Target, a DUF3954 domain-containing protein from Bacillaceae: MNNKKLVLPKKETIDLTENATYVVSDGKLEKLPMPRTGYGEHVVEWLGGHMHKSVNTEVKKAVRNE

Starting antibody Fv: VH: EVQLVESGGGVVQPGGSLRLSCAVSGFTISDYDMHWVRQAPGKGLDWVSLISKGHGDSYYADSVKGRFTISRDSSKNSLYLQMNSLRTEDTALYYCAKNGEDDEENSVEYFDIWGQGTMVTVSS VL: DIQMTQSPSSLSASVGDRVTITCRASQSVKIVLNWYQQKPGKAPKLLIYVANKLQSGVPSRFSGSGSGTDFTLTISSLQPEDFATYYCQQSFRTPDTFGPGTKVDIK

In silico complex, binder last:
Amino acid sequence: MNNKKLVLPKKETIDLTENATYVVSDGKLEKLPMPRTGYGEHVVEWLGGHMHKSVNTEVKKAVRNE
Amino acid sequence: EVQLVESGGGVVQPGGSLRLSCAVSGFTISDYDMHWVRQAPGKGLDWVSLISKGHGDSYYADSVKGRFTISRDSSKNSLYLQMNSLRTEDTALYYCAKNGEDDEENSVEYFDIWGQGTMVTVSS
Amino acid sequence: DIQMTQSPSSLSASVGDRVTITCRASQSVKIVLNWYQQKPGKAPKLLIYVANKLQSGVPSRFSGSGSGTDFTLTISSLQPEDFATYYCQQSFRTPDTFGPGTKVDIK
């Protein structure tokens, strides 16, 4: 008996030592890198069960001297 | 060279139908979200519809939902808008528009290439 | 739907002037705000995307700024070819919506 894989689920390896958001849609893995400032948001709009938009916003914190 | 050329506009009575075409050259139509945007004479811009890259899911402005159908034909590299049950308020210049490239940070809509438009007049 | 407004609705300016156009959204669109230029009889042309990114081939006198609900398009030194109507567009939430336009005329 041949033990070759006939059909494989789509799988990917991600680096758990790297902070990021990962989105899976339509058999593709999309990496949304952490905002460069370390503060911010990732926003994903889904339309009809598919990822349509992704937005990376950075927040620049004001420094308060008190 | 990237080009979008719309055609199929004309004059119809209310309740009539038209089919608009947008011939695409310089890129593969299914690699980008494609849009229809209209502009009534002397008025601003009004988003009408999109067909998504890849699978080709379709989305519509509420004002045209159920009356208009966006589609594409990859073999002809063309975008279409089937317009049924036309109303006088649908009178406009209709543009097809290409979504711009994603960047490292964002995958969002902005229209980097537009056609010249085709005029649709709905009058009794 | 997210409503967009623009101010002013029209302005008159001379070549060399600094021109500022504002765009306001009815709710936050984060940074997903684009600017287009349209000349009579022509299709719109993309100037700025994602608040402040300059489209390839657009002169550096054009710049965009803002986030959330308030956005600005600035032309640092107006040129003869810049007399046109300018539209903002939010594309943060489907359906996309455009501002009503700002017409820049010759003084």

The site lay mainly on the target's strands, where hydrophobic Val43, Leu47 and Val55 sat among Glu41, Glu45, His50, His52 and Lys53, with Arg36 contributed by a loop. Antibody residues carry the prefix H: (heavy chain) or L: (light chain), target residues carry none, and numbering is sequential along each chain. All structures were modelled, so every effect on binding is a prediction rather than a measurement.

The first variant combined H:Glu109Asp in CDR-H3 with L:Val32Ile in CDR-L1. The glutamate had packed against His52 and Lys53, hydrogen-bonding to the former and forming a salt bridge with the latter, while the valine had touched Val55. Predicted binding was essentially unchanged, and the starting design remained the parent sequence. The shorter aspartate kept only the salt bridge and isoleucine still met Val55, suggesting some tolerance of size when chemistry was conserved.

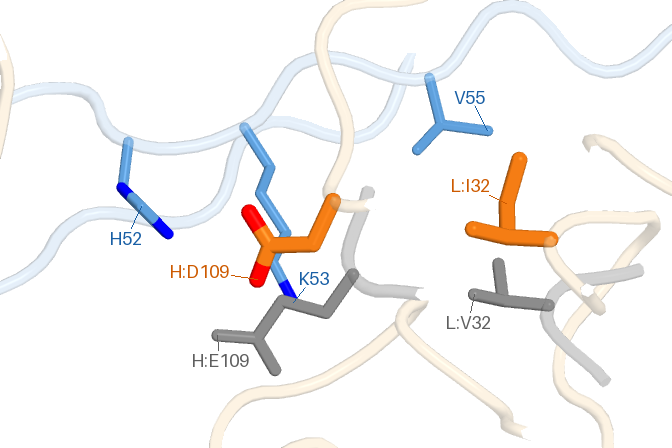
H:Glu109Asp and L:Val32Ile beside His52, Lys53 and Val55, with old side chains gray, new ones orange and target residues blue. Throughout, dashed lines are the polar contacts of just the one model drawn; the text follows the consensus of the predictions, so the two can differ.

H:Glu105Tyr in CDR-H3 and L:Lys30Arg in CDR-L1 replaced the salt-bridge partners of Arg36 and Glu41, respectively. The modelled interface improved, and this variant became the parent sequence. Tyrosine lay against Pro33, Arg36 and Asn56, while arginine preserved the lysine's contacts. Broader packing by the ring was the likely gain, although the changes were not separated.

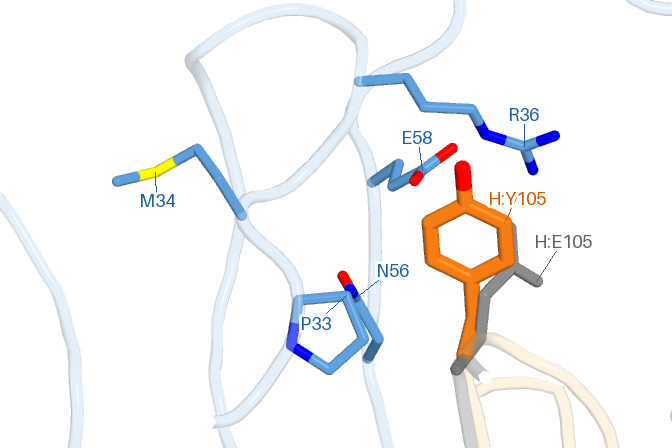
H:Glu105Tyr near Pro33, Arg36 and Asn56.

H:Ser107Thr and H:Val108His in CDR-H3 came with L:Arg93Asp in CDR-L3. The serine had shared a backbone hydrogen bond with Ser54; the valine had only grazed Ser54 and Val55, and the arginine Glu45 and Lys53. Predicted binding was reduced. The antibody could not be placed reliably, leaving no contacts to explain the loss.

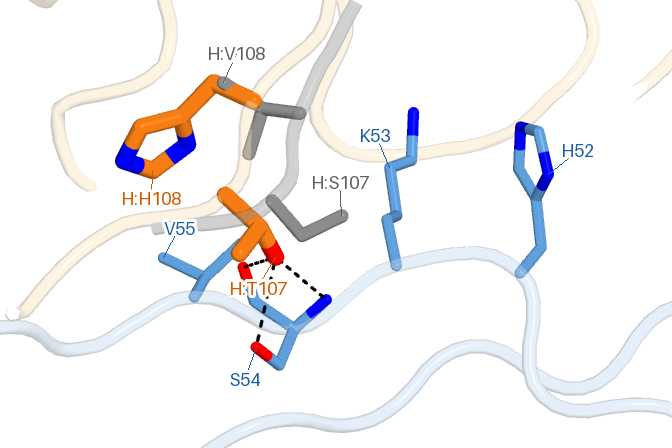
H:Ser107Thr and H:Val108His along the strand from His52 to Val55.

H:Leu50Asn altered a CDR-H2 residue resting on His52, and L:Arg30Asn one that paired with Glu41 and touched Thr57. The variant was a poorer predicted binder. Its position on the target was uncertain, but removing either a hydrophobic contact or a complementary charge could have been costly.

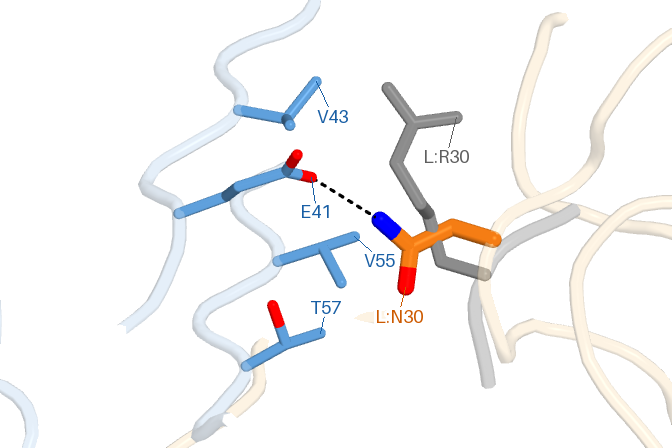
L:Arg30Asn near Glu41 and Thr57.

H:Asp57Tyr in CDR-H2 was paired with L:Thr94Asn in CDR-L3. The aspartate had hydrogen-bonded to His50, while the threonine had bonded to Glu45 and touched Leu47. Predicted binding was improved, and both changes were carried forward. Tyrosine packed against His50 and His52 and hydrogen-bonded to His52 and the Met51 backbone. Asparagine kept the backbone bond to Glu45 and bonded to Lys53. A ring with a polar tip plausibly suited the histidines, though either change may have contributed.

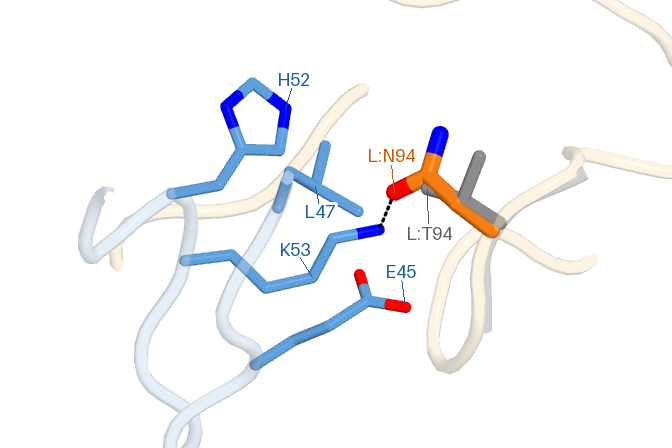
L:Thr94Asn among Glu45, Leu47 and Lys53.

H:Ser107Asn and H:Val108Ala changed the serine bonded to Ser54 and its lightly engaged neighbour. The modelled interface deteriorated. Asparagine retained the backbone bond and added packing on Lys53, whereas alanine made no lasting contact. These small differences did not clearly explain the result.

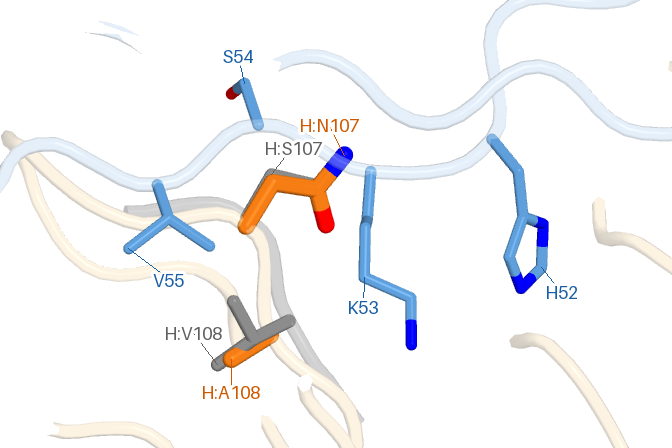
H:Ser107Asn and H:Val108Ala beside Lys53, Ser54 and Val55.

H:Tyr105Phe took the hydroxyl from the ring lying on Pro33, Arg36 and Asn56, and H:Ser107Leu enlarged the backbone partner of Ser54. Predicted binding was reduced. Both positions kept their contacts, although H:Tyr57 lost its bond to Met51. The missing hydroxyl or the added bulk may have shifted the fit.

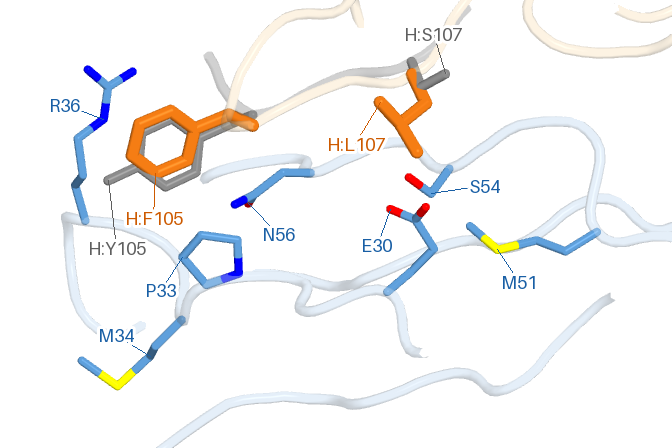
H:Tyr105Phe and H:Ser107Leu with Pro33, Arg36, Ser54 and Asn56.

H:Leu50Ile reshaped the side chain against His52, while H:Tyr105His put a smaller ring at the Pro33, Arg36 and Asn56 patch. This was a poorer predicted binder. Isoleucine scarcely reached His52, and histidine gained a hydrogen bond to Asn56 but lost Pro33. Contacts of H:His55 with His50 and H:Tyr57 with Met51 also disappeared, suggesting a generally looser fit.

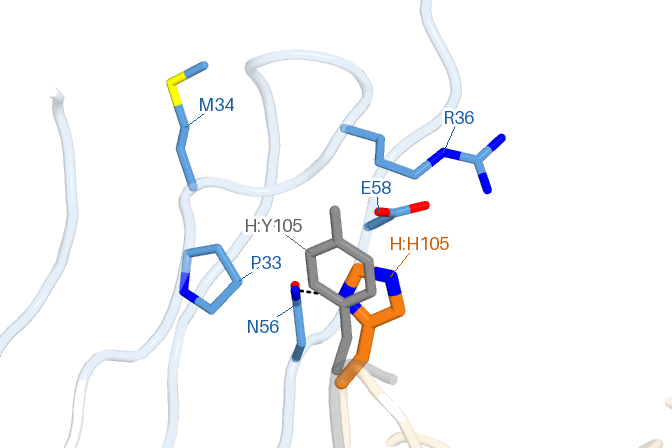
H:Tyr105His near Pro33, Arg36 and Asn56.

H:Asn106His, H:Ser107Asn and L:Asn94Lys replaced residues hydrogen-bonded to the Asn56 backbone, the Ser54 backbone and Lys53, respectively. The modelled interface deteriorated. The backbone bonds survived and some contacts were added, but the new lysine stood close to Lys53 without bonding to it. Charge repulsion was a plausible cause, though H:Ser107Asn had also featured in an earlier loss.

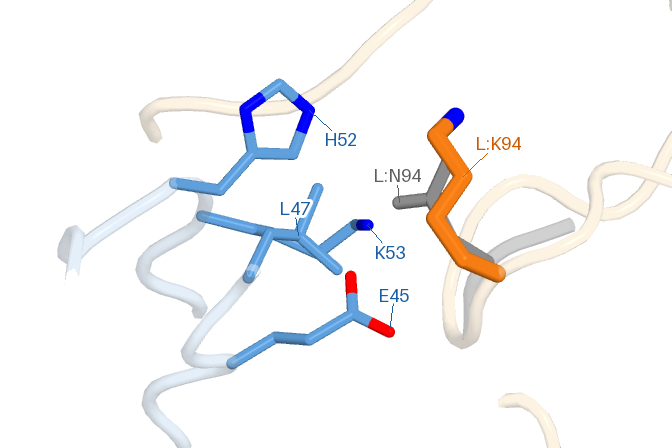
L:Asn94Lys beside Glu45, Leu47 and Lys53.

H:Leu50Phe and L:Arg93Tyr introduced aromatic rings where leucine had packed on His52 and arginine had brushed Glu45 and Lys53. Predicted binding was greatly reduced. No dependable arrangement of the complex emerged, so crowding near His52 remained only a conjecture.

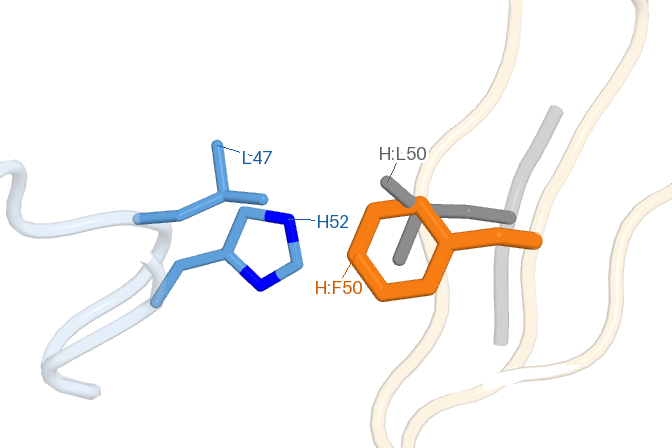
H:Leu50Phe near Leu47 and His52.

H:Glu109Leu replaced the acid that engaged His52 and Lys53, and L:Arg30Lys restored the original partner of Glu41. The variant was a much poorer predicted binder, with no well-defined placement. Since lysine had formed the Glu41 salt bridge in the starting design, suspicion fell mainly on the loss of negative charge beside Lys53.

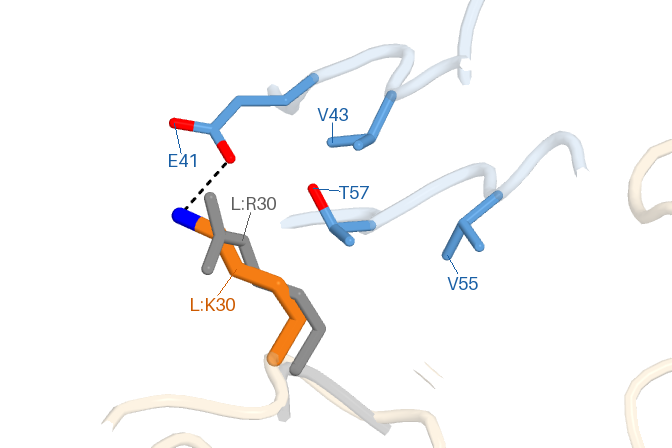
L:Arg30Lys near Glu41 and Thr57.

H:Tyr57Gln, H:Ser107Ile and L:Ser91Lys were made together. The tyrosine had spanned His50 to His52, while the serines had bonded through their backbones to Ser54 and Lys53, respectively. The modelled interface deteriorated sharply, and the new contacts could not be established. Loss of the ring, bulk at H:107 and a positive charge near Lys53 were all possible causes.

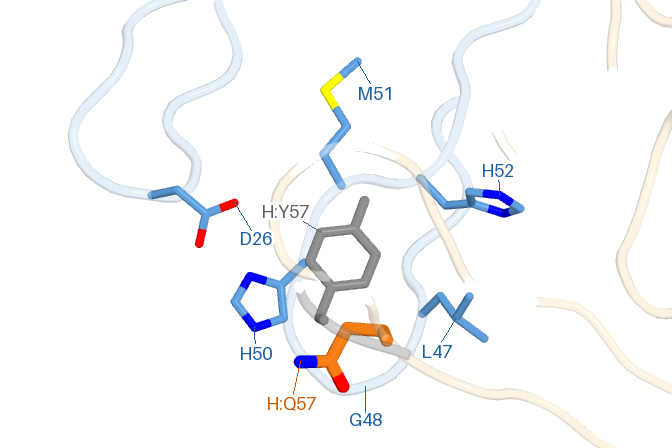
H:Tyr57Gln beside His50, Met51 and His52.

H:Glu104Pro in CDR-H3 and L:Leu33Val in CDR-L1 changed residues that had no persistent contact with the target. Predicted binding was improved, and the variant became the parent sequence. Proline only brushed Lys31 and Pro33, and valine stayed out of the interface. The contacts explained little, although proline restricts the backbone and may have steadied the loop.

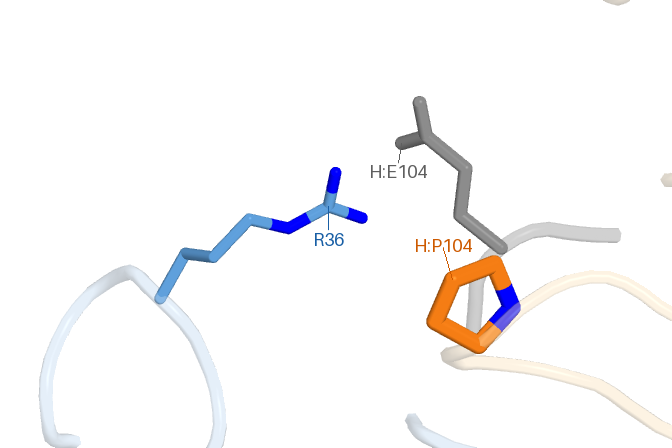
H:Glu104Pro shown with Arg36.

H:Tyr105Glu returned the original acid to the Pro33, Arg36 and Asn56 patch, while L:Phe92Leu replaced the CDR-L3 ring covering Val43 and Val55. Predicted binding was greatly reduced. Glutamate regained the Arg36 salt bridge and made a backbone bond to Asn56, but gave up the ring's packing and approached the like-charged Glu58. Leucine reached Val43 alone. Lost packing and repulsion probably outweighed the restored ion pair.

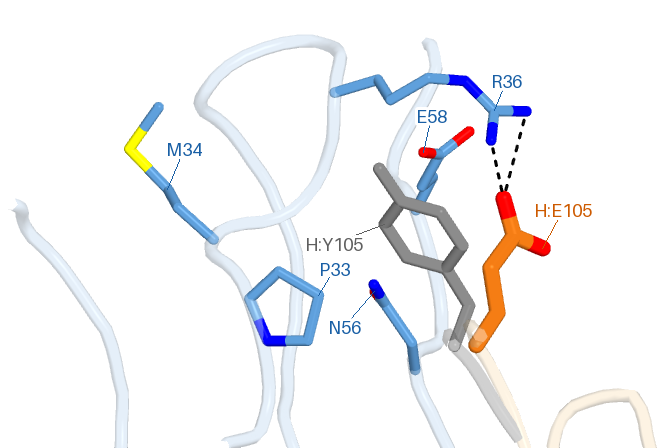
H:Tyr105Glu among Pro33, Arg36, Asn56 and Glu58.

H:Leu50Phe and H:Tyr57Phe altered residues that both touched His52, and L:Arg93Ser one at the fringe of Glu45 and Lys53. The result was a much poorer predicted binder. H:Phe50 packed on Leu47 and His52, while H:Phe57 met Leu47, Gly48 and His50 but no longer His52; the serine remained peripheral. The lost hydroxyl bond may have mattered, as may H:Leu50Phe, which again accompanied a large loss.

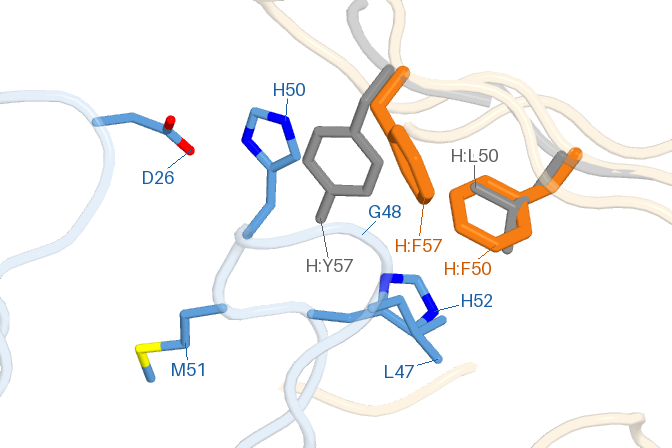
H:Tyr57Phe and H:Leu50Phe with Leu47, Gly48, His50 and His52.

H:Tyr57Trp enlarged the ring against His50 and His52, and L:Arg93Gln removed the charge at the edge of Glu45 and Lys53. The modelled interface deteriorated markedly. Tryptophan packed on Leu47 and both histidines without the hydrogen bond to His52, and H:His55 lost contact with His50. Aromatic bulk seemed insufficient here. However, although glutamine hardly touched the target, every variant replacing L:Arg93 had fared worse, so an indirect role for that arginine was possible.

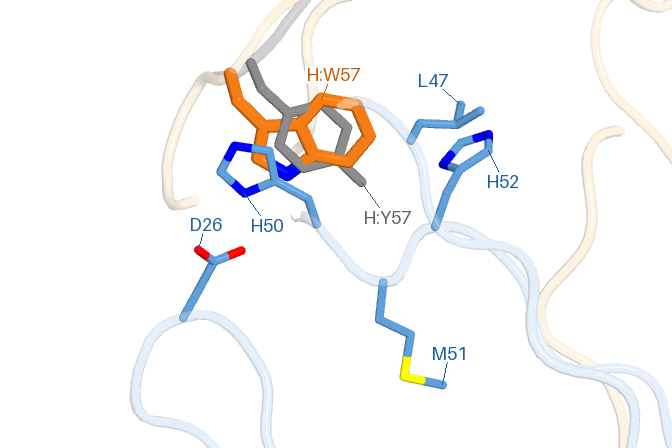
H:Tyr57Trp near Leu47, His50 and His52.

H:Asp102Asn, H:Glu109Asp and L:Asn94Thr were combined. H:Asp102 had made no stable target contact, the glutamate had engaged His52 and Lys53, and L:Asn94 had contacted Glu45, Leu47 and Lys53. This was a better predicted binder and became the parent sequence. H:Asp109 kept the hydrogen bond and salt bridge, threonine bonded to both Glu45 and Lys53, and H:Pro104 settled against Pro33, while H:Asn102 remained unengaged. A better-fitting polar network may have helped, but no single change could be credited.

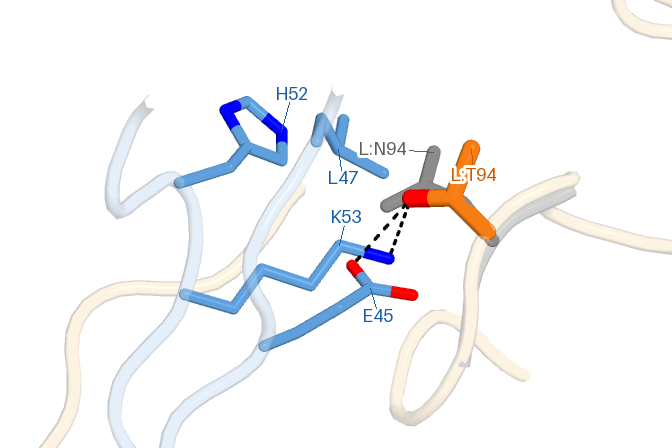
L:Asn94Thr among Glu45, Leu47 and Lys53.

H:Tyr57Val and L:Phe92Met replaced the rings that contacted His50 to His52 and the Val43 and Val55 pair, respectively. Predicted binding was greatly reduced. Methionine still reached both valines, but H:Val57 touched only His50 and made no hydrogen bonds to the target, pointing to the tyrosine as the more serious loss.

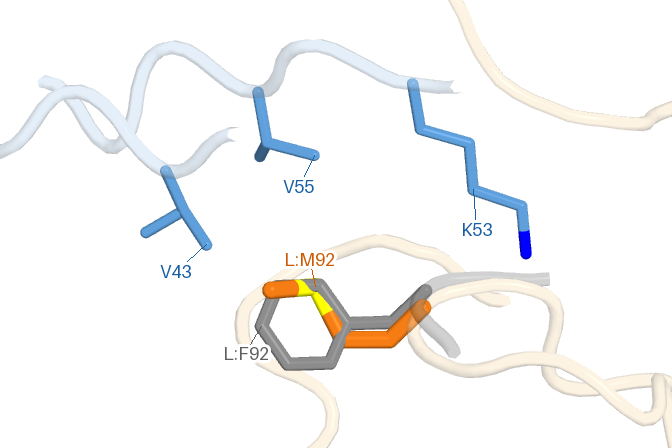
L:Phe92Met near Val43, Lys53 and Val55.

The best design overall carried H:Asp57Tyr, H:Asp102Asn, H:Glu104Pro, H:Glu105Tyr, H:Glu109Asp, L:Lys30Arg and L:Leu33Val, with L:Thr94 restored. It was a far better predicted binder than the starting design, although its interface was modelled with only moderate confidence.

Its sequence: VH: EVQLVESGGGVVQPGGSLRLSCAVSGFTISDYDMHWVRQAPGKGLDWVSLISKGHGYSYYADSVKGRFTISRDSSKNSLYLQMNSLRTEDTALYYCAKNGENDPYNSVDYFDIWGQGTMVTVSS VL: DIQMTQSPSSLSASVGDRVTITCRASQSVRIVVNWYQQKPGKAPKLLIYVANKLQSGVPSRFSGSGSGTDFTLTISSLQPEDFATYYCQQSFRTPDTFGPGTKVDIK

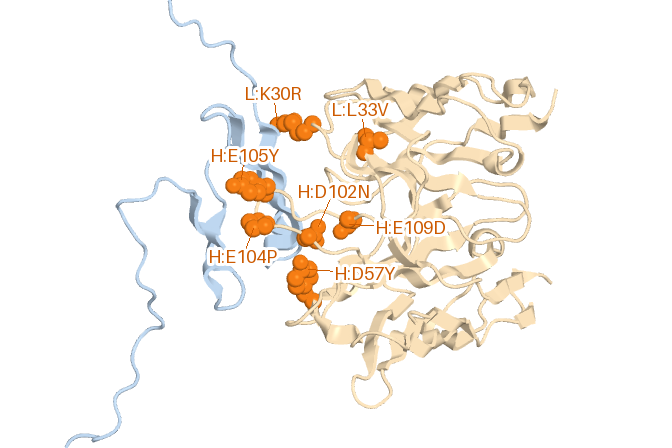
The whole final complex, with the target pale blue, the antibody pale orange and side chains that differ from the start as orange spheres.

The predictions favored aromatic packing around a polar centre at Lys53. The preferred rings were tyrosine at H:57, packing on His50 and His52 with a hydroxyl available for hydrogen bonds; tyrosine at H:105, over Pro33, Arg36 and Asn56; and phenylalanine at L:92, across Val43 and Val55. Lys53 was best met by an acid of either length at H:109, together with L:Asp96, the backbone of L:Ser91 and a small, neutral polar residue at L:94. The favored designs also kept leucine at H:50 against His52, a positive charge at L:30 for Glu41, and serine at H:107 paired with the Ser54 backbone, with proline at H:104 a possible aid to loop shape.

The predictions argued against placing positive charge beside Lys53 or an acid near Glu58, exchanging the preferred rings even for other aromatics, enlarging H:Ser107, and replacing H:Leu50 or L:Arg93. Because every variant combined changes, these preferences remained inferences about individual positions.